The target is a Cupin 2 conserved barrel domain-containing protein from Mucorales, and the binder is an antibody Fv. Every structure and every ranking described here is computed, not measured at the bench, so whether any of these designs really binds is unknown.

Target sequence: MISSTSSVSSSVSKATSTADQYTPIPHFPACLGGEWKNIIKTPYLKTTMKFRAGTSLPPHHFPTMSRITVLSGSMQIDDLQTSQAYILSQSEDCVIPALLVHEIQFLENVEFEFELNSKDMIIYWDFEER

Starting design, heavy then light variable domain: VH: EVQLVESGGGLVQPKGSLKLSCAASGFTFSAYYMNWVRQAPGKGLEWVARIKVKINNYVTYYADSVKDRFTISRDDSQSMLYLQMNNLKTEDTAMYYCVRPEFAYWGQGTSVTVSS VL: DIQMTQSPASLSASVGETVTITCRASGNIDNELAWFQQKQGKSPQLLVYNAQFLADGVPSRFSGSGSGTQYSLKINSLQPEDFGSYYCQHHFRLPFTFGGGTKLEIK

Predicted structure:
């Protein structure tokens, strides 16, 4: 079950990382186009991500809980287990439980904080691998 | 802390069978894909098998060298990973490692020797 | 299947030297490549993931680079604890094949 709250949670946008510029997210296939910056891994992963309007993330899940907080733009999270959709705009956030299969549509150019309850980015894609 | 402890290795004759176990702790085992990787004496590393999780219907994948002879399985209630090895060949002689993705956590390994 | 060609198979070097180990993939792997260190009698340990990112606790004298089909692990200012075997592995698609390994020995 995806839960969503409207809150400001971007207190670490200028974190201890010296990498202040966006670079491609290495854990995503390059064709998906996502970039990240300000990568913090202590105690758990927190980073700022951006994606371009009209792109999407195919079905996937994480082995641990994650949180998305939108900083600008908008995105839609489709819970593929309940067929519910959640649209997040600036300052809105949601918690995605572990093992929840979902996909994401980027409705506008979006910038968001991503938190994963793991030190490492571990993402499991739920589309055909070969 | 993540721990993976393999057991069940030993000496076995060709065409014999052996079942390896891996006890997992320090993480939510049922949420993670699991792998077996092996290393023949004095040789490099070879990925052997992968098993996904319940939401993926526990789908399994095998290296061609072990397909139809080895079966990977898991028991999420006991946090155990298994490798059933049948019709063993001398080429299966190796240290066998239990590995959590993305290959950051390795057990100590259990030794399998297939010899007449 | 994607094959990984690792070179050199063995390498002798002195403490303080800089060495480079390479892996070539038989097809594009989009930076889905890891490097491992294995000391004799021990399990492999992850050094680099996704071509360029250091695993936790790995000294900054290690660095990974590359793209497409060509990848490298560089070790600056070798220390006594760096001698051992090194392996690359791709995670682009199954099977997740390893390179043949590089044995790094003290000169």
């Amino acid at each position: 079950m995806i839960s969503s709250t409207s809150s400001v949670s971007s207190s670490v946008s200028k974190a201890t990382s010296t990498a202040d510029q966006y670079t491609p997210i290495p854990h995503f296939p390059a064709c998906l186009g996502g970039e990240w910056k300000n990568i913090i891994k202590t105690p758990y992963l927190k980073t700022t991500m951006k994606f371009r309007a009209g792109t999407s993330l195919p079905p996937h899940h994480f082995p641990t809980m994650s949180r998305i907080t939108v900083l600008s733009g908008s995105m839609q999270i489709d819970d593929l287990q309940t067929s519910q959709a959640y649209i997040l705009s600036q300052s809105e956030d949601c918690v995605i439980p572990a093992l929840l299969v979902h996909e994401i549509q980027f409705l506008e150019n979006v910038e968001f904080e991503f938190e994963l309850n793991s030190k490492d980015m571990i993402i499991y894609w739920d589309f055909e691998e070969r | 802390e993540v721990q993976l402890v393999e057991s069940g290795g030993g000496l076995v004759q060709p065409k014999g069978s052996l079942k390896l176990s891996c006890a997992a702790s320090g993480f939510t085992f049922s949420a993670y894909y699991m792998n077996w990787v092996r290393q023949a004496p004095g040789k490099g590393l070879e990925w052997v098998a992968r098993i996904k999780v319940k939401i993926n219907n526990y789908v399994t994948y095998y290296a061609d060298s072990v397909k139809d002879r080895f079966t990977i399985s898991r028991d999420d209630s006991q946090s155990m990973l298994y490798l059933q090895m049948n019709n063993l060949k001398t080429e299966d002689t190796a240290m066998y490692y239990c590995v959590r993705p993305e290959f950051a956590y390795w057990g100590q390994g259990t030794s399998v020797t297939v010899s007449s | 299947d994607i094959q990984m060609t690792q070179s050199p198979a063995s390498l002798s070097a002195s403490v303080g030297e800089t060495v480079t180990i390479t892996c070539r993939a038989s097809g594009n792997i989009d930076n889905e490549l890891a490097w491992f260190q294995q000391k004799q009698g021990k399990s492999p340990q992850l050094l680099v993931y996704n071509a360029q990112f250091l695993a936790d606790g790995v000294p900054s004298r290690f660095s990974g680079s590359g793209s497409g089909t060509q990848y490298s692990l560089k070790i600056n200012s070798l220390q006594p604890e760096d001698f051992g075997s090194y392996y690359c592995q791709h995670h682009f698609r199954l099977p997740f094949t390893f390179g043949g390994g590089t044995k790094l020995e003290i000169k």

Residues are numbered sequentially along each chain, with H: for the heavy chain and L: for the light chain; residues without a prefix belong to the target. In the starting model, CDR-H1 lies over a greasy patch: H:Ala31 touches Pro63 and Leu99, H:Tyr32 rests on Pro63, and H:Tyr33 meets His61 and Tyr124, with a backbone hydrogen bond to Tyr124. In CDR-H2, H:Lys52 forms a salt bridge with Glu129, H:Ile55 covers His61 and Leu99, and H:Asn56 hydrogen-bonds to Asp126. H:Pro101 in CDR-H3 also leans on Tyr124. The light chain reaches the target's Pro26 and His27 through L:Tyr49, L:Asn50 and L:Phe53, while L:Asp56 sits near Asp120, negative beside negative.

What happens when H:A104Y puts a large aromatic side chain in place of a small one in CDR-H3? The variant ranks level with the parent, which stays as it is. H:Ala104 has no lasting contact with the target, and H:Tyr104 only grazes Asp120. Meanwhile L:Tyr49 loses its place against His27, and L:Asp56 no longer sits near Asp120. So little new contact probably means little to gain.

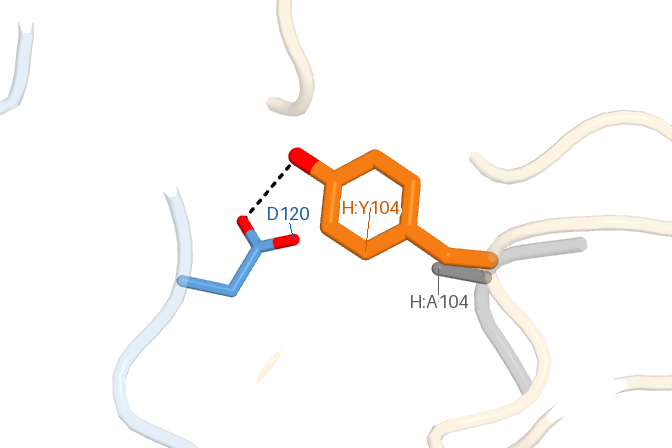
H:A104Y, with the old side chain in gray, the new one in orange and the target's Asp120 in blue. Throughout, dashed lines are the polar contacts of just the one model drawn; the discussion ignores those that don't recur across predictions.

In CDR-H2, how does H:N56R fare, trading a short polar side chain for a long, positively charged one? It ranks better and becomes the parent. H:Asn56 had one hydrogen bond, to Asp126. H:Arg56 forms a salt bridge with that aspartate, lies against His61 and hydrogen-bonds to it, and also hydrogen-bonds to the backbone of Tyr124. Elsewhere, H:Arg50 gains a salt bridge with Glu128, and H:Tyr61 settles against Glu129. A positive charge plausibly suits this acidic edge of the target.

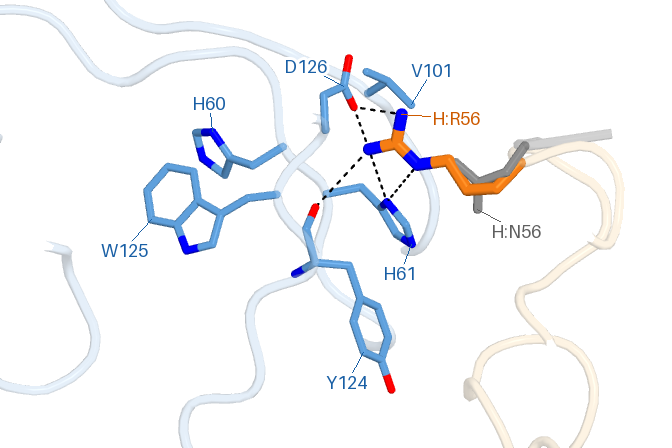
H:N56R, with the target's His60, His61, Val101, Tyr124, Trp125 and Asp126.

With H:Arg56 in place, does H:A104Y do anything different? This variant also ranks level, and the parent is kept. H:Tyr104 now rests more firmly against Asp120, where H:Ala104 reaches nothing. An acidic side chain offers an aromatic ring only modest company, which may be why the added contact doesn't show in the predicted ranking.

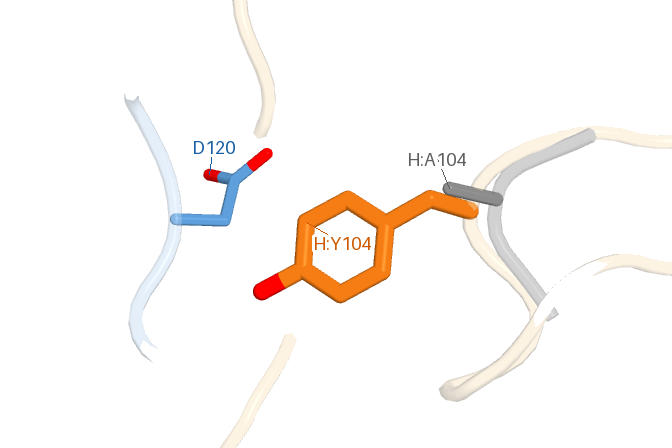
H:A104Y on the newer parent, with the target's Asp120.

What if L:D56L replaces a negative charge in CDR-L2 with a greasy side chain of similar size? The variant ranks far worse, so the parent keeps its aspartate. In the parent, L:Asp56 lightly touches Lys119; L:Leu56 holds no lasting contact. Leucine can't offer a lysine the opposite charge, which fits the direction of the result, though so light a contact doesn't account for the size of the drop.

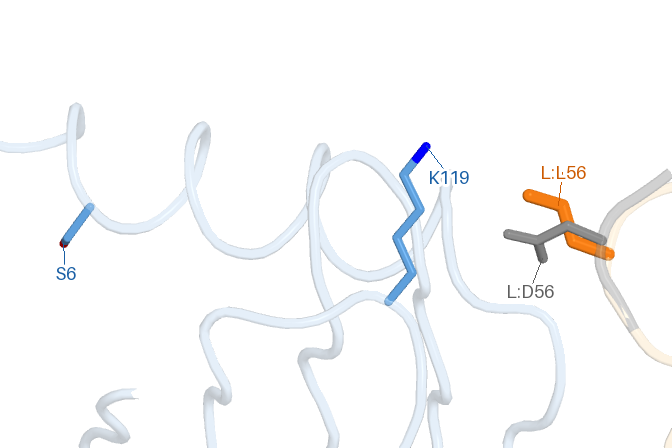
L:D56L, with the target's Ser6 and Lys119.

In CDR-L3, L:R93N removes a positive charge and leaves a shorter polar side chain. Does the ranking move? No: the two designs rank about equal, and the parent keeps L:Arg93. That arginine lies against Arg130, positive beside positive, and L:Asn93 still touches the same residue without the clash of charge. The relief apparently counts for little, perhaps because the shorter side chain also gives up some reach.

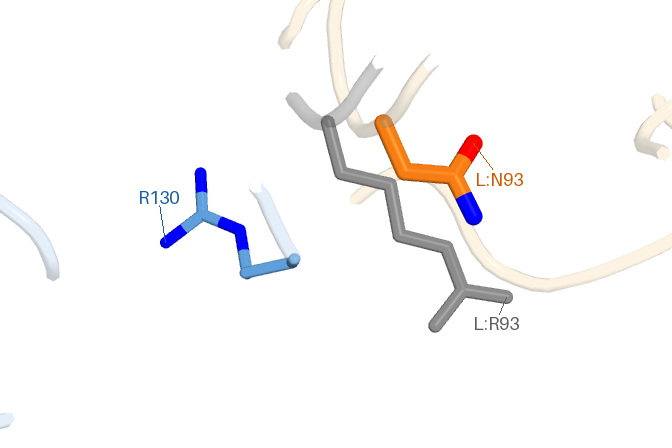
L:R93N, with the target's Arg130.

Now three swaps arrive together, each bringing in a tyrosine: H:R50Y + L:D56Y + L:F92Y, in CDR-H2, CDR-L2 and CDR-L3. How does the set rank? Far worse, and none of it is carried forward. The model finds no dependable placement for this variant, so its new contacts can't be read. In the parent, H:Arg50 has a salt bridge with Glu128, L:Asp56 brushes Lys119, and L:Phe92 holds nothing steadily. Two charges that face opposite charges are gone, a likely handicap, but the trio can't say how much each swap matters.

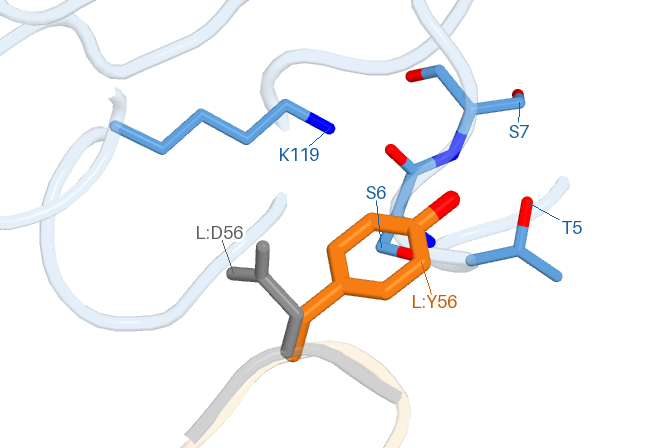
L:D56Y from the three-swap variant, laid onto the earlier design's pose, with the target's Thr5, Ser6, Ser7 and Lys119.

What does H:A31D do, giving a small CDR-H1 residue a negative charge? It ranks far worse, and the parent retains its alanine. H:Ala31 fits against Pro63 and Leu99, both nonpolar. With aspartate there, the modelled complex no longer has a trustworthy pose. A charge pressed against a greasy surface gets nothing back for the water it gives up, which probably explains the fall.

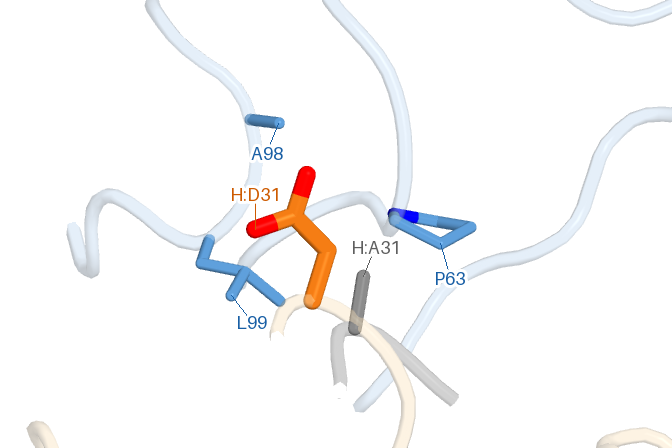
H:A31D, with the target's Pro63, Ala98 and Leu99.

One position along, H:Y32I keeps a hydrophobic side chain but removes the aromatic ring. Is that enough? The variant ranks far worse, and the tyrosine stays. H:Tyr32 lies against Pro63 and Ile122 in the parent, whereas the isoleucine version yields no reliable pose. Isoleucine is greasy too, so the likelier loss is the broad ring and its reach.

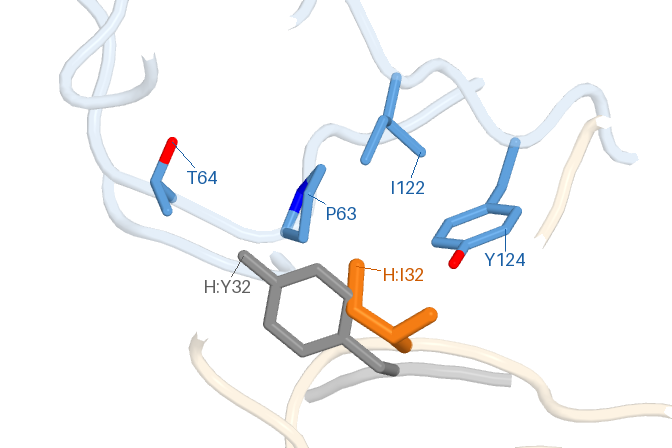
H:Y32I, with the target's Pro63, Thr64, Ile122 and Tyr124.

And if H:Y33G strips the next CDR-H1 residue of its side chain altogether? Again the variant ranks far worse, and the parent is unchanged. H:Tyr33 covers His61 and Tyr124, and its backbone hydrogen-bonds to Tyr124. The glycine variant has no pose worth trusting. Glycine still has a backbone but no ring to cover those two aromatic residues, and that is the probable cost.

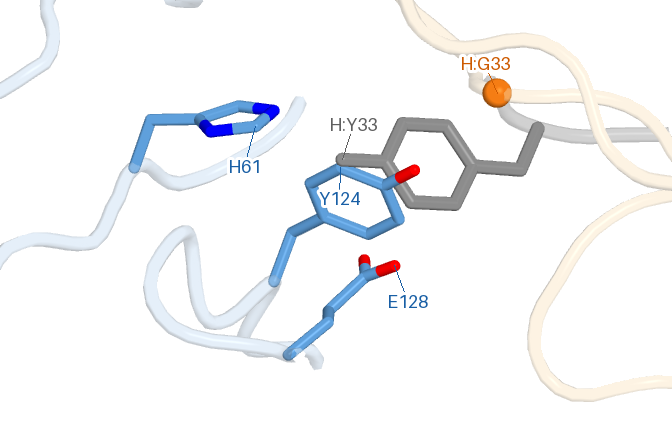
H:Y33G, with the target's His61, Tyr124 and Glu128.

Next come three swaps at once: H:A104Y + L:A55E + L:F96Y, in CDR-H3, CDR-L2 and CDR-L3. Where does the combination land? It ranks better, and all three swaps enter the parent. H:Tyr104 lies against Asp120, L:Tyr96 just reaches Glu128, and L:Glu55 sits near Asp120, an unfavorable pairing of negative charges. These contacts don't explain the gain. H:A104Y alone ranks level, so the benefit seems to need one or both light-chain swaps, which are not tested separately.

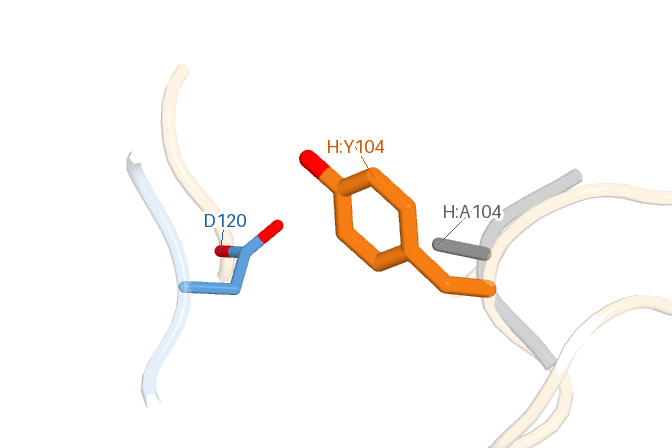
H:A104Y from the three-swap variant, with the target's Asp120.

On this new parent, how does H:Y32I rank? Far worse, so H:Tyr32 remains. This time the pose can be read: H:Ile32 still touches Pro63, just as the tyrosine does, while H:Arg56 loses its packing against Asp126. Keeping the proline contact is evidently not sufficient; the smaller, ring-free side chain probably covers the patch less well.

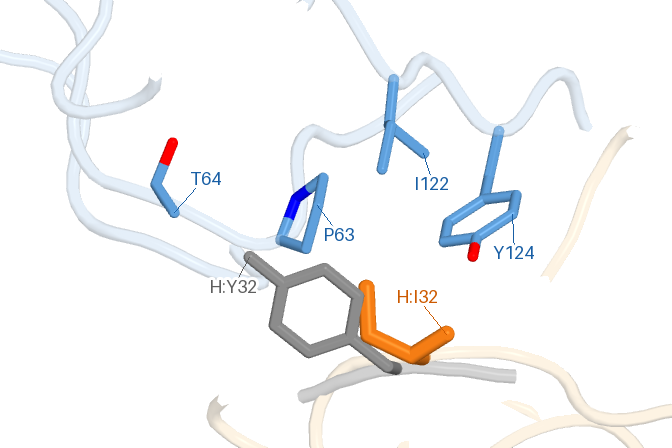
H:Y32I on the newer parent, with the target's Pro63, Thr64, Ile122 and Tyr124.

What follows when H:Y104D turns the new CDR-H3 tyrosine into a short, negatively charged residue? The variant ranks far worse, and H:Tyr104 is kept. The tyrosine rests against Asp120; the aspartate puts a second negative charge beside it, and repulsion is the natural suspect. L:Phe92 picks up a contact with Arg130, but L:Tyr49 loses a hydrogen bond to Lys41.

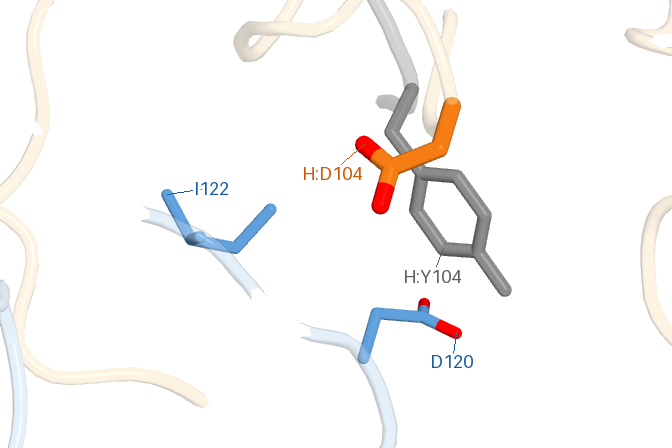
H:Y104D, with the target's Asp120 and Ile122.

L:Y49D changes a light-chain framework residue from a large aromatic to a small acid. Does it matter? Hardly: the variant ranks about level, and the parent keeps L:Tyr49. The tyrosine's hydrogen bond to Lys41 disappears, and L:Asp49 makes no lasting contact, even with a lysine nearby. That bond therefore seems to add little to the predicted binding.

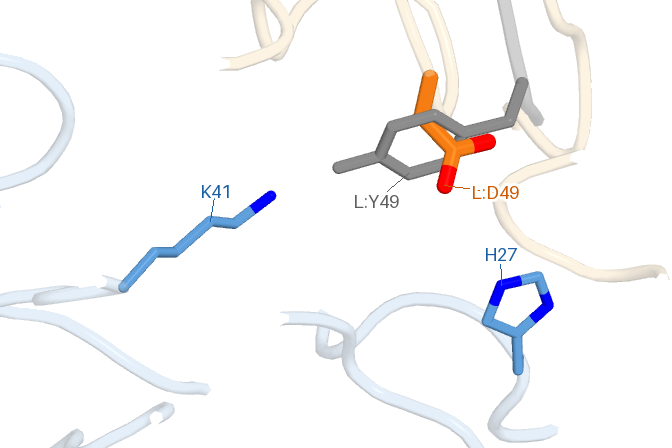
L:Y49D, with the target's His27 and Lys41.

In CDR-H3, H:R100G exchanges a long, charged side chain for none at all. What is the result? The variant ranks better and becomes the parent. H:Arg100 only skims Ile122, and H:Gly100 touches nothing. Its neighbor H:Glu102, however, now lies against Ile122 and Tyr124 and hydrogen-bonds to Tyr124. Removing the bulky arginine may make room for that.

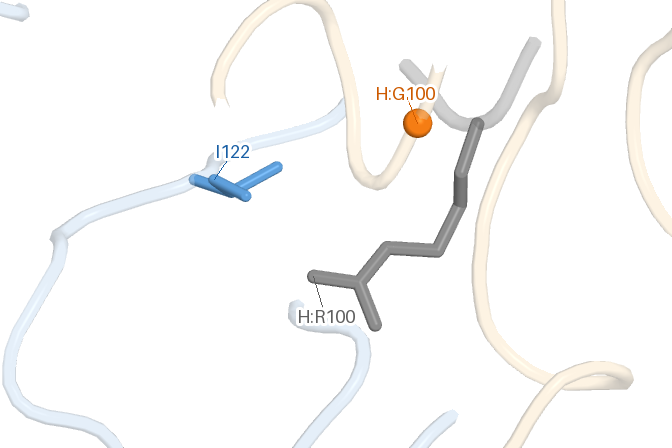
H:R100G, with the target's Ile122.

Finally, how does H:R50F + L:E32D + L:F92Y rank, with changes in CDR-H2, CDR-L1 and CDR-L3? Worse, so none of the three is adopted. H:Phe50 drops the salt bridge that H:Arg50 makes with Glu129. L:Asp32 and L:Tyr92 add only faint touches, to His27 and Arg130. H:Tyr33 and H:Arg56 also let go of His61. The lost charge pairing is a reasonable suspect, but the swaps aren't separated.

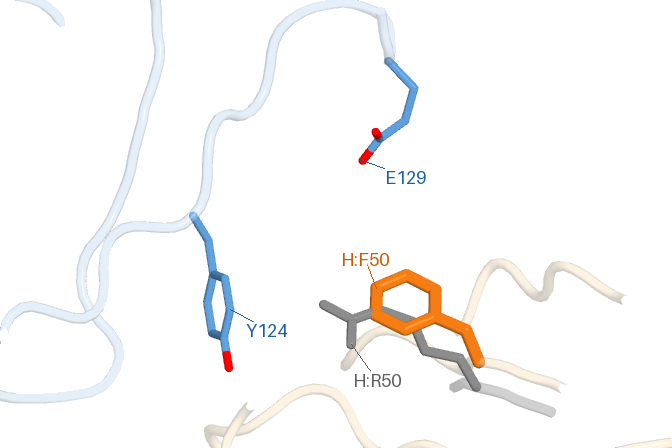
H:R50F from the three-swap variant, with the target's Tyr124 and Glu129.

The overall best is therefore the parent with H:N56R + H:A104Y + L:A55E + L:F96Y + H:R100G, which ranks far better than the starting design in the same predictions.

Final design, heavy then light variable domain: VH: EVQLVESGGGLVQPKGSLKLSCAASGFTFSAYYMNWVRQAPGKGLEWVARIKVKIRNYVTYYADSVKDRFTISRDDSQSMLYLQMNNLKTEDTAMYYCVGPEFYYWGQGTSVTVSS VL: DIQMTQSPASLSASVGETVTITCRASGNIDNELAWFQQKQGKSPQLLVYNAQFLEDGVPSRFSGSGSGTQYSLKINSLQPEDFGSYYCQHHFRLPYTFGGGTKLEIK

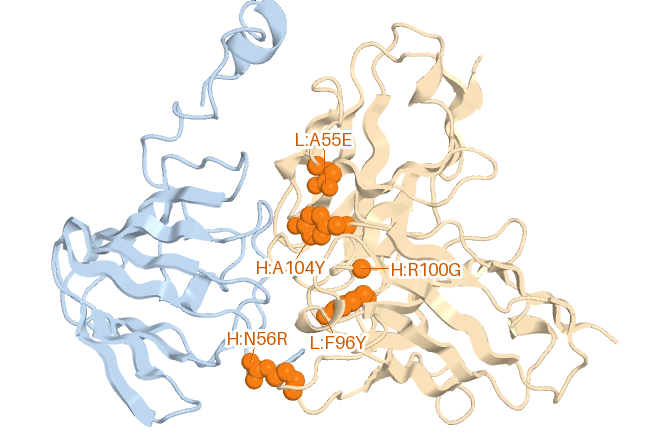
The whole final complex, with the target in pale blue, the binder in pale orange and the side chains that differ from the start as orange spheres.

What, then, does this target want from a binder? The predictions favor a CDR-H1 that fits its greasy and aromatic patch: a small, uncharged residue at H:31, and tyrosines at H:32 and H:33. Isoleucine fails at H:32 on two different parents, and glycine fails at H:33. Across the acidic stretch of Asp126, Glu128 and Glu129, they favor positive charge: arginine at H:56 is supported by a swap made alone, while arginine at H:50 is supported only by combinations that remove it and rank lower. Near Lys119, aspartate at L:56 is favored over leucine.

In CDR-H3, glycine at H:100 is preferred to arginine. Tyrosine at H:104 is neutral by itself but far better than aspartate, which adds negative charge beside Asp120. That warning isn't absolute, since L:Glu55 also sits near Asp120 within a combination that ranks better; its own share, like that of L:Tyr96, is unknown. L:49 and L:93 tolerate the swaps tried, so they look like freer positions. Above all, the predictions advise against putting a charge on the greasy patch or trimming the tyrosines that cover it.